How can one binder grip a surface that is acidic in one place and basic in another? On this target, a response regulator transcription factor from Burkholderiaceae, the site combines charged helical patches, a few nonpolar side chains and a loop offering hydrogen bonds. A binder has to make up for the water it strips from each.

Target sequence: RWDDRRPLLGCGAVDFLVKPFTDHELIDAVNLALSLDAARRVRNDTHDELRQSFELLTRREREVLAYVVSGALNKQIASHLGLSLITIKQHRAAVMRKMNASSLADLVRKSEAIGVQLAT

Starting nanobody (VHH): QVQLQESGGGLVQAGGSLRLSCAASGSISSLHQVGWYRQAPGKLRELVAAITSDGIADYADSVKGRFTISRDNAKNTVYLQMNSLKAEDTAVYYCNAKRQRGDPLTSYWGQGTQVTVSS

Backbone model:
Amino acid sequence: RWDDRRPLLGCGAVDFLVKPFTDHELIDAVNLALSLDAARRVRNDTHDELRQSFELLTRREREVLAYVVSGALNKQIASHLGLSLITIKQHRAAVMRKMNASSLADLVRKSEAIGVQLAT
Amino acid sequence: QVQLQESGGGLVQAGGSLRLSCAASGSISSLHQVGWYRQAPGKLRELVAAITSDGIADYADSVKGRFTISRDNAKNTVYLQMNSLKAEDTAVYYCNAKRQRGDPLTSYWGQGTQVTVSS
């Protein structure tokens, strides 16, 4: 029996190697696995919160979001949507507030994480 | 860290009203946003309402005109006034707080309070 392939942590290997583990190596491996699982749960919860924030946007705010993350200027968005510049600024402020975005770069990262479609 | 405790849930008839409270262990004026989520059995958790530190409130379409979120900084408490309740409002309601904009890793959650709307 060949046990030399078992040490492949976190991969889909079908064969394995068995090494003797010291007590501290086993404890360290368990602690790492618990830490990775906790990080995954935090990431999933964050993604769900982002999706729910997106659901709070009005239809018009979602349109503005798509243009903003595509790099459109406020004047261009106003022209595309047939709205005043003041109205676009209000929608953009609401998008930043509802998405909990600290900057345009943060808004772009959050929008990409939930798959927001870019405007044409 | 911030601890959140919900109260005010219960059984209420359709068309009735209920007020939920979320008490925070720290000053709510230092939190960027406090909000209410709800989760019915077998459904995804839904953001219902949120209020910023400067008092701007946002609502899900399903509750606009029926629910009002408010804050009392002196009591470190956020309220959700729920009017014209419907059976579909039945859920566990959770208070959520975010310390600042940006990375949501600083979200804090309460334990939840059950709201049941009977027909």

All structures and binding changes described here come from computation, and none has been observed experimentally. Residues are numbered sequentially along each chain, without an antibody numbering scheme. Edits are always in the binder, and each mutant is made from and compared with the running best, initially the starting nanobody.

Problem. In CDR2, Ile56 rests against the target's Arg97, while Asp58 forms a salt bridge with that arginine and touches the target's Lys98. What follows from I56A with D58V?

Solution. The pair is predicted to impair binding severely, and the mutant has no reliable placement on the target. Alanine offers less nonpolar surface and valine cannot pair with a positive charge, so either edit could loosen the hold on Arg97.

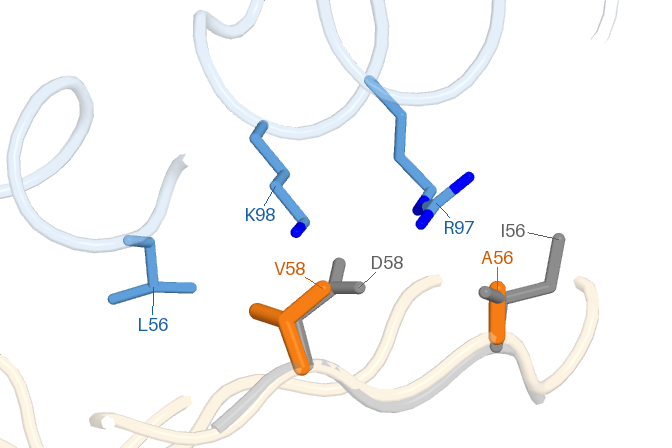
Edits D58V and I56A, overlaid on the earlier pose near target Leu56, Arg97 and Lys98, with old side chains gray, new ones orange and target residues blue. Throughout, dashed lines are the polar contacts of just the one model drawn; the discussion ignores those that don't recur across predictions.

Problem. Also in CDR2, Thr52 lies against the target's Arg97, and Tyr59 grazes the target's Leu56. How does a mutant with T52Y and Y59I compare?

Solution. The modelled interface improves, and this mutant becomes the running best. Tyr52 still meets Arg97, Ile59 still grazes Leu56, and the binder's Lys98 gains contact with the target's Asn100. An aromatic ring can offer arginine a broad face and a cation-pi attraction, a plausible benefit, though the two edits' contributions cannot be separated.

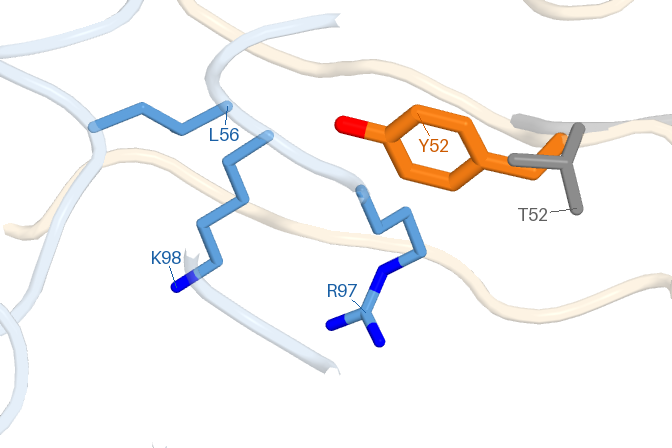
Edit T52Y beside target Leu56, Arg97 and Lys98.

Problem. In CDR3, Asp103 forms a salt bridge with the target's Arg109 but lies near the like-charged target Asp106. Binder Ser107 hydrogen-bonds to the target's Glu49. What do D103G and S107Q do together?

Solution. This is a much poorer predicted binder, with no dependable bound arrangement. Glycine removes the possible repulsion but also the salt bridge, and it may make the loop floppier. Alternatively, glutamine may be too long for the space serine occupies.

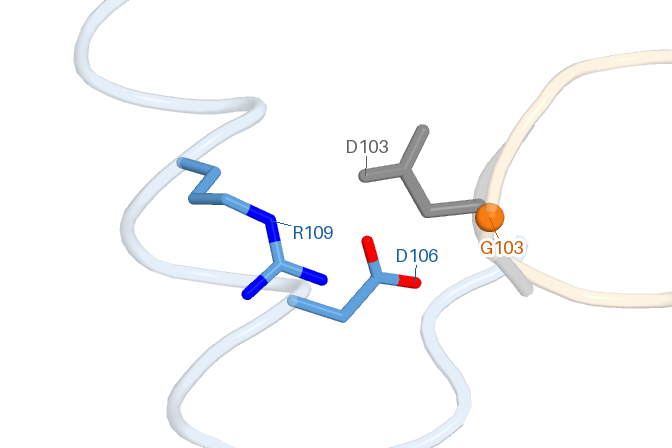
Edit D103G near target Asp106 and Arg109.

Problem. Gln33 in CDR1 brushes the target's Asn100. Binder Asp58 pairs with the target's Arg97 and lies against its Leu56 and Lys98. What is the effect of Q33Y with D58Y?

Solution. The edits are expected to hurt greatly, and the mutant's position on the target becomes uncertain. Tyrosine at 58 gives up the charge pairing, and either new ring could crowd its neighbors.

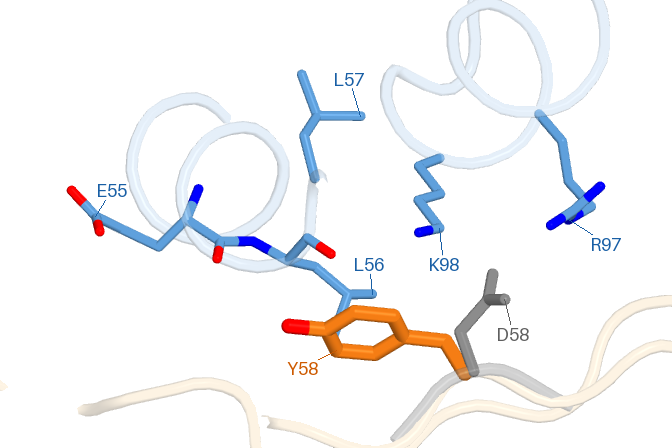
Edit D58Y, overlaid on the earlier pose near target Glu55, Leu56, Leu57, Arg97 and Lys98.

Problem. Asn96, at the base of CDR3, makes only glancing contact with the target's Glu49. What happens with N96G alone?

Solution. This edit is predicted to improve binding and joins T52Y and Y59I in the running best. Gly96 has no persistent target contact, but the backbones of binder Gly102 and Asp103 gain hydrogen bonds to the target's Asn100, and framework Arg45 settles against the target's Gln52. In exchange, binder Leu47 loses its backbone bond to Gln52, binder Lys98 leaves Asn100, and binder Arg101 leaves the target's Arg97. The benefit seems indirect: removing the side chain may let CDR3 seat itself differently.

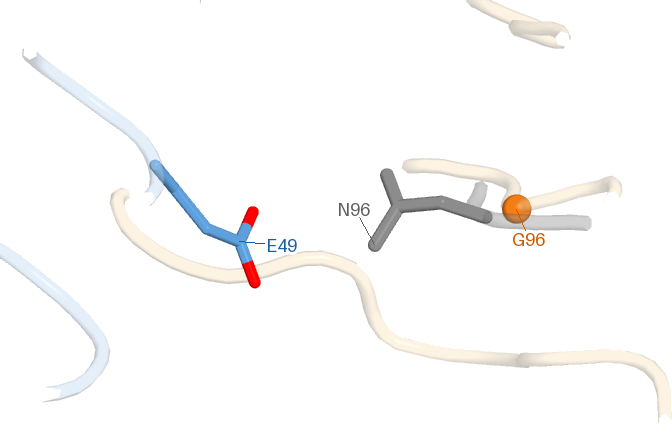
Edit N96G near target Glu49.

Problem. The backbone of binder Asp103 now hydrogen-bonds to the target's Asn100, and neighboring Pro104 skims the target's Thr46 and Glu49. How do D103M and P104S fare?

Solution. The modelled interface deteriorates sharply, leaving no trustworthy pose. Methionine could in principle make the same backbone bond, so loop shape may be the issue. Proline restricts the backbone and aspartate often stabilizes turns, and this mutant loses both.

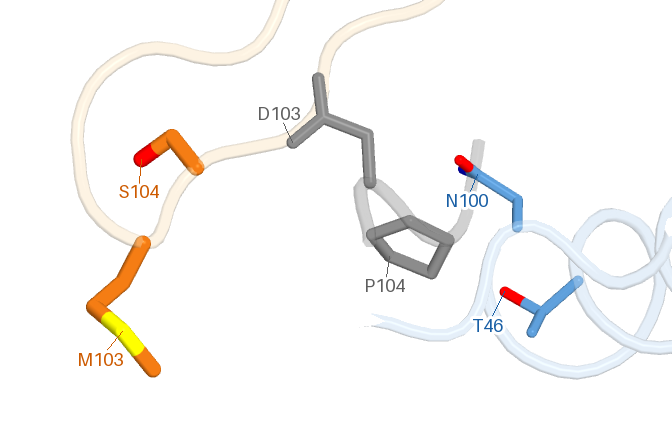
Edits D103M and P104S, overlaid on the earlier pose near target Thr46 and Asn100.

Problem. Binder Asp58 pairs with the target's Arg97, while Thr106 in CDR3 hydrogen-bonds to the target's Glu49 through both backbone and side chain. What comes of D58W with T106H?

Solution. Predicted binding is greatly impaired, and no convincing complex emerges. Tryptophan cannot form the salt bridge, and histidine is unlikely to reproduce the geometry of threonine's hydroxyl. Either loss could be responsible.

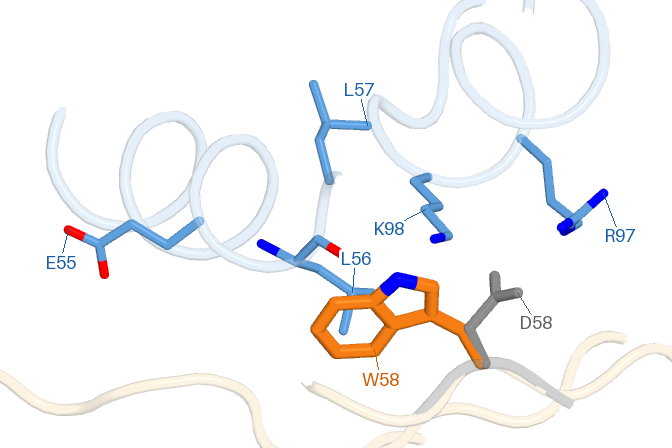
Edit D58W, overlaid on the earlier pose near target Glu55, Leu56, Leu57, Arg97 and Lys98.

Problem. Binder Ile56 leans on the target's Arg97, and Leu105 in CDR3 nestles against the target's Asp45, Thr46 and Glu49. How does the design respond to I56Q and L105H?

Solution. The mutant is a poorer predicted binder. Gln56 keeps contact with Arg97, but His105 only brushes Thr46 and Glu49, and framework Arg45 and Leu47 lose their packing against the target's Gln52. Even an acidic helix exposes carbon atoms, which leucine may cover better than a flat, polar ring, although I56Q could also contribute.

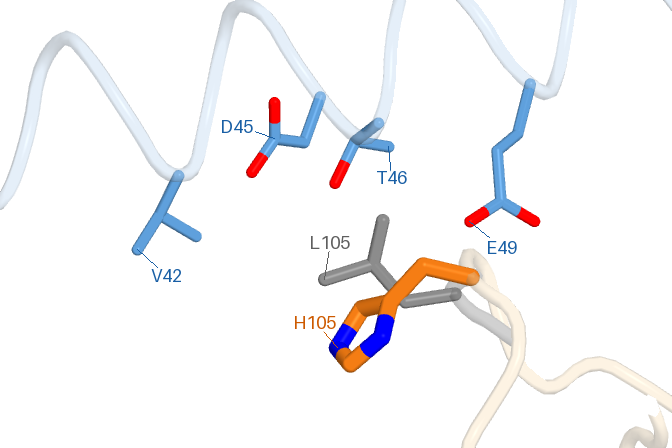
Edit L105H beside target Val42, Asp45, Thr46 and Glu49.

Problem. Binder Tyr52 lies against the target's Arg97. What does the single edit Y52L do?

Solution. It is predicted to impair binding severely, and the mutant cannot be placed with confidence. Nonpolar bulk alone appears insufficient. Leucine lacks tyrosine's ring and hydroxyl, but since threonine supports a pose in the starting design, a ring is no absolute requirement, and leucine's shape may simply fit badly.

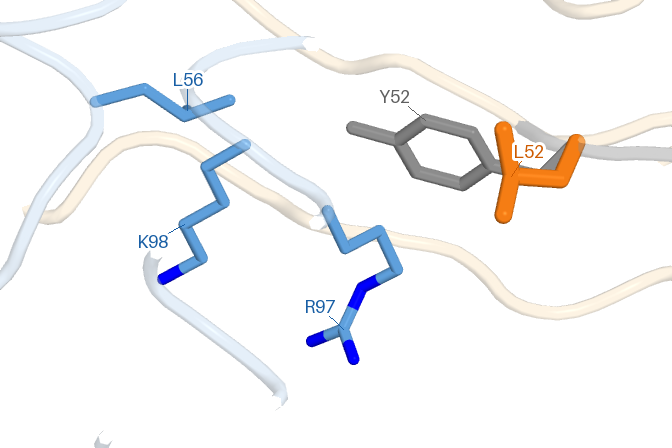
Edit Y52L, overlaid on the earlier pose near target Leu56, Arg97 and Lys98.

Problem. Binder Tyr52 and Asp58 both engage the target's Arg97, by packing and by a salt bridge respectively. What results from Y52W with D58Y?

Solution. The modelled interface deteriorates, although a pose survives. Trp52 contacts the target's Arg97 and Lys98, Tyr58 spreads across its Leu56, Ala94, Arg97 and Lys98, and binder Asp54 takes up a salt bridge with Arg97. The broader packing and substitute charge pair may partly offset the loss of Asp58, but more contact does not guarantee a better fit.

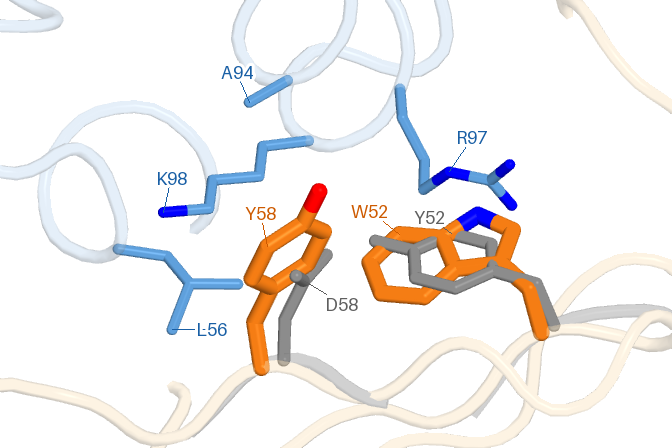
Edits D58Y and Y52W beside target Leu56, Ala94, Arg97 and Lys98.

Problem. Gly102 in CDR3 uses its backbone to hydrogen-bond with the target's Asn100 and Lys110, while binder Asp58 pairs with the target's Arg97. What is the outcome of D58Y with G102V?

Solution. These edits are expected to hurt badly, and the binding mode is left unresolved. Besides the loss of the aspartate's charge, branched valine may resist a backbone conformation that glycine adopts easily.

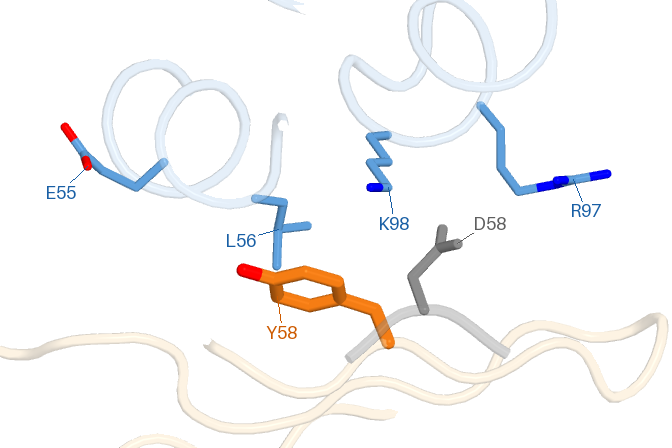
Edit D58Y near target Glu55, Leu56, Arg97 and Lys98.

Problem. Binder Asp58 sits against the target's Leu56 and Lys98 and forms its salt bridge with Arg97. What happens with D58N, which keeps the shape and removes the charge?

Solution. The mutant is a far poorer predicted binder. Asn58 retains the packing but offers Arg97 only a hydrogen bond. Framework Arg45 trades packing on the target's Gln52 for a backbone bond, binder Leu47 loses its packing there, and binder Lys98 regains the target's Asn100. With just one edit, this is strong evidence that the negative charge matters.

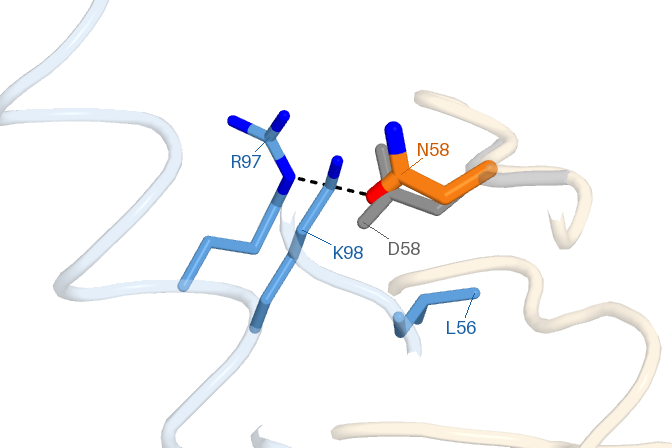
Edit D58N beside target Leu56, Arg97 and Lys98.

Problem. Binder Tyr52 covers the target's Arg97, and binder Leu105 covers its Asp45, Thr46 and Glu49. How do the smaller side chains of Y52S and L105A compare?

Solution. The modelled interface deteriorates markedly. Ser52 makes no lasting target contact and Ala105 merely skims Thr46 and Glu49, although framework Arg45 gains a backbone bond to the target's Gln52. Both replacements are probably too short to fill the vacated space, but their separate costs are unknown.

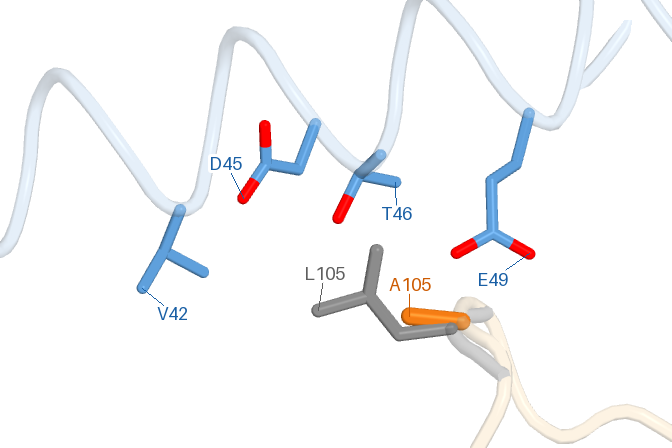
Edit L105A beside target Val42, Asp45, Thr46 and Glu49.

Problem. In CDR3, Arg101 hydrogen-bonds to the backbone of the target's Ala101 and touches its Ser102, while Leu105 sits on the acidic helix. What follows from R101L with L105V?

Solution. Predicted binding is essentially unchanged, and the running best stays. Leu101 gives up the hydrogen bond but lies against the target's Asn100 and Ser102, and Val105 preserves contact with its Asp45, Thr46 and Glu49. Both positions seem to accept these aliphatic side chains, unless the two effects cancel.

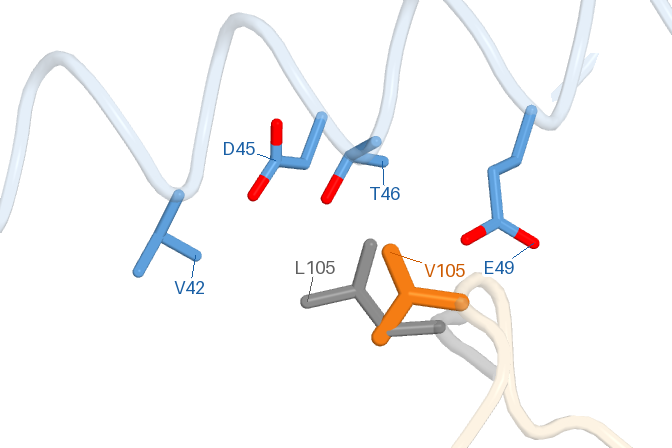
Edit L105V beside target Val42, Asp45, Thr46 and Glu49.

Problem. His32 in CDR1 hydrogen-bonds to the target's Asn100. What does H32N do?

Solution. The edit is expected neither to help nor to hurt, and it is not carried forward. Asn32 also bonds to Asn100, suggesting that an amide can stand in for histidine's ring nitrogen.

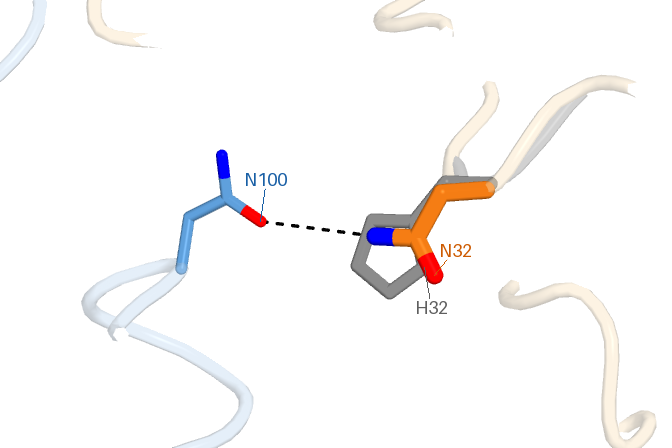
Edit H32N beside target Asn100.

Problem. Binder Asp58 pairs with the target's Arg97, and binder Leu105 rests on its Asp45, Thr46 and Glu49. What is the effect of D58E with L105Y?

Solution. The pair is predicted to impair binding greatly. Glu58 now forms its salt bridge with the target's Lys98 and approaches the like-charged target Glu61, while Tyr105 only grazes the target's Val42, Thr46 and Glu49. Among other shifts, binder Gly102 loses its bond to the target's Lys110. The longer acid may misplace the charge, though the tyrosine could share the blame.

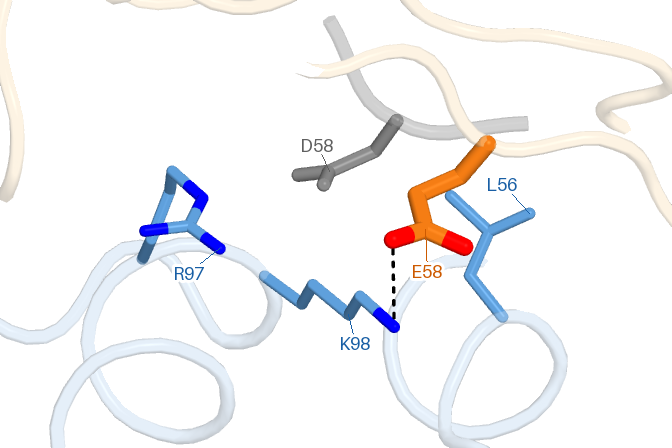
Edit D58E beside target Leu56, Arg97 and Lys98.

Problem. Binder Thr106 hydrogen-bonds to the target's Glu49 through its backbone and hydroxyl. How does T106R, which introduces a positive charge, fare?

Solution. It is expected to hurt substantially. Arg106 forms no stable target contact, and framework Tyr37, Arg45 and Leu47 all lose their packing against the target's Gln52. Arginine is probably too long to bond where threonine does, and accommodating it may shift the whole binder.

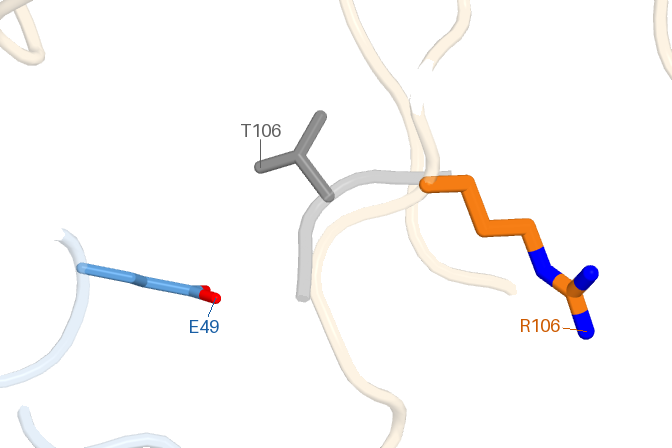
Edit T106R near target Glu49.

Problem. Binder Asp58 contacts the target's Leu56, Arg97 and Lys98. What happens with the charge reversal D58K?

Solution. The modelled interface deteriorates drastically, and no credible pose remains. Lysine would bring a positive charge up to Arg97 and Lys98, likely replacing attraction with repulsion.

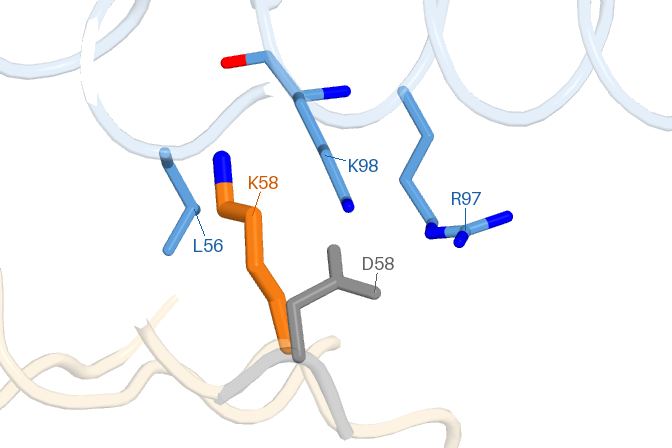
Edit D58K, overlaid on the earlier pose near target Leu56, Arg97 and Lys98.

Problem. The backbone of binder Gly102 bonds to the target's Asn100 and Lys110, and binder Leu105 lies along its Asp45, Thr46 and Glu49. What comes of G102H with L105Y?

Solution. This mutant is a poorer predicted binder. His102 has no consistent target contact, and Tyr105 meets only Glu49. Binder Asp103 loses its bond to Asn100 and framework Arg45 slips off the target's Gln52, while binder Arg101 gains contact with Asn100 and a bond to the target's Met96 backbone. One or both larger side chains probably push CDR3 out of its close fit.

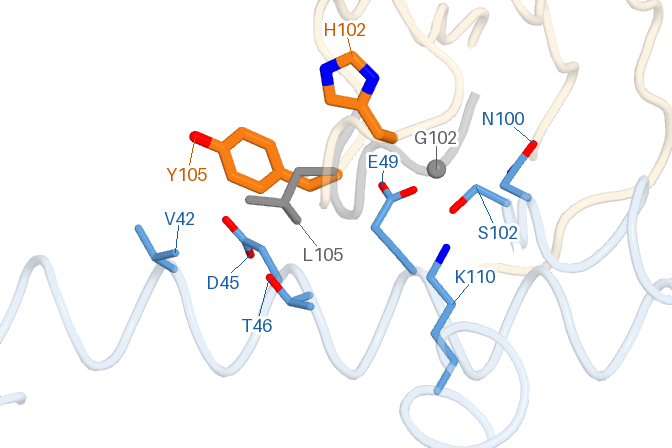
Edits L105Y and G102H near target Val42, Asp45, Thr46, Glu49, Asn100, Ser102 and Lys110.

The best design overall carries T52Y, Y59I and N96G. It is a better predicted binder than the starting nanobody, and its interface is modelled with confidence.

Final sequence: QVQLQESGGGLVQAGGSLRLSCAASGSISSLHQVGWYRQAPGKLRELVAAIYSDGIADIADSVKGRFTISRDNAKNTVYLQMNSLKAEDTAVYYCGAKRQRGDPLTSYWGQGTQVTVSS

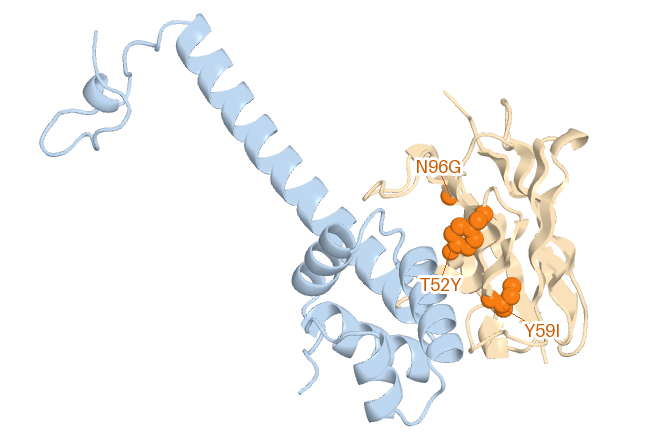
The final complex, with the target pale blue, the binder pale orange and side chains that differ from the start shown as orange spheres.

At the target's basic patch around Arg97 and Lys98, the predictions favor a short acid at binder position 58, with Tyr52 and Ile56 lying against the arginine. On the acidic helix, they favor an aliphatic leucine, or perhaps valine, at binder position 105 and a compact hydrogen-bonding threonine at 106 facing the target's Glu49. The target's Asn100 is met by histidine or asparagine at binder position 32 and by the backbone of binder Gly102 and Asp103, apparently helped by glycine at 96. Framework Tyr37, Arg45 and Leu47 complete the interface around the target's Gln52.

The clearest predicted penalties to avoid come from neutralizing or reversing the charge at binder position 58, or placing leucine at 52 or arginine at 106. Rings or alanine at 105 and replacements at 102 to 104 also look unfavorable, though they appear only alongside other edits. Overall, the predictions favor side chains of the right reach and a closely seated CDR3 backbone over added bulk or opposite charge alone.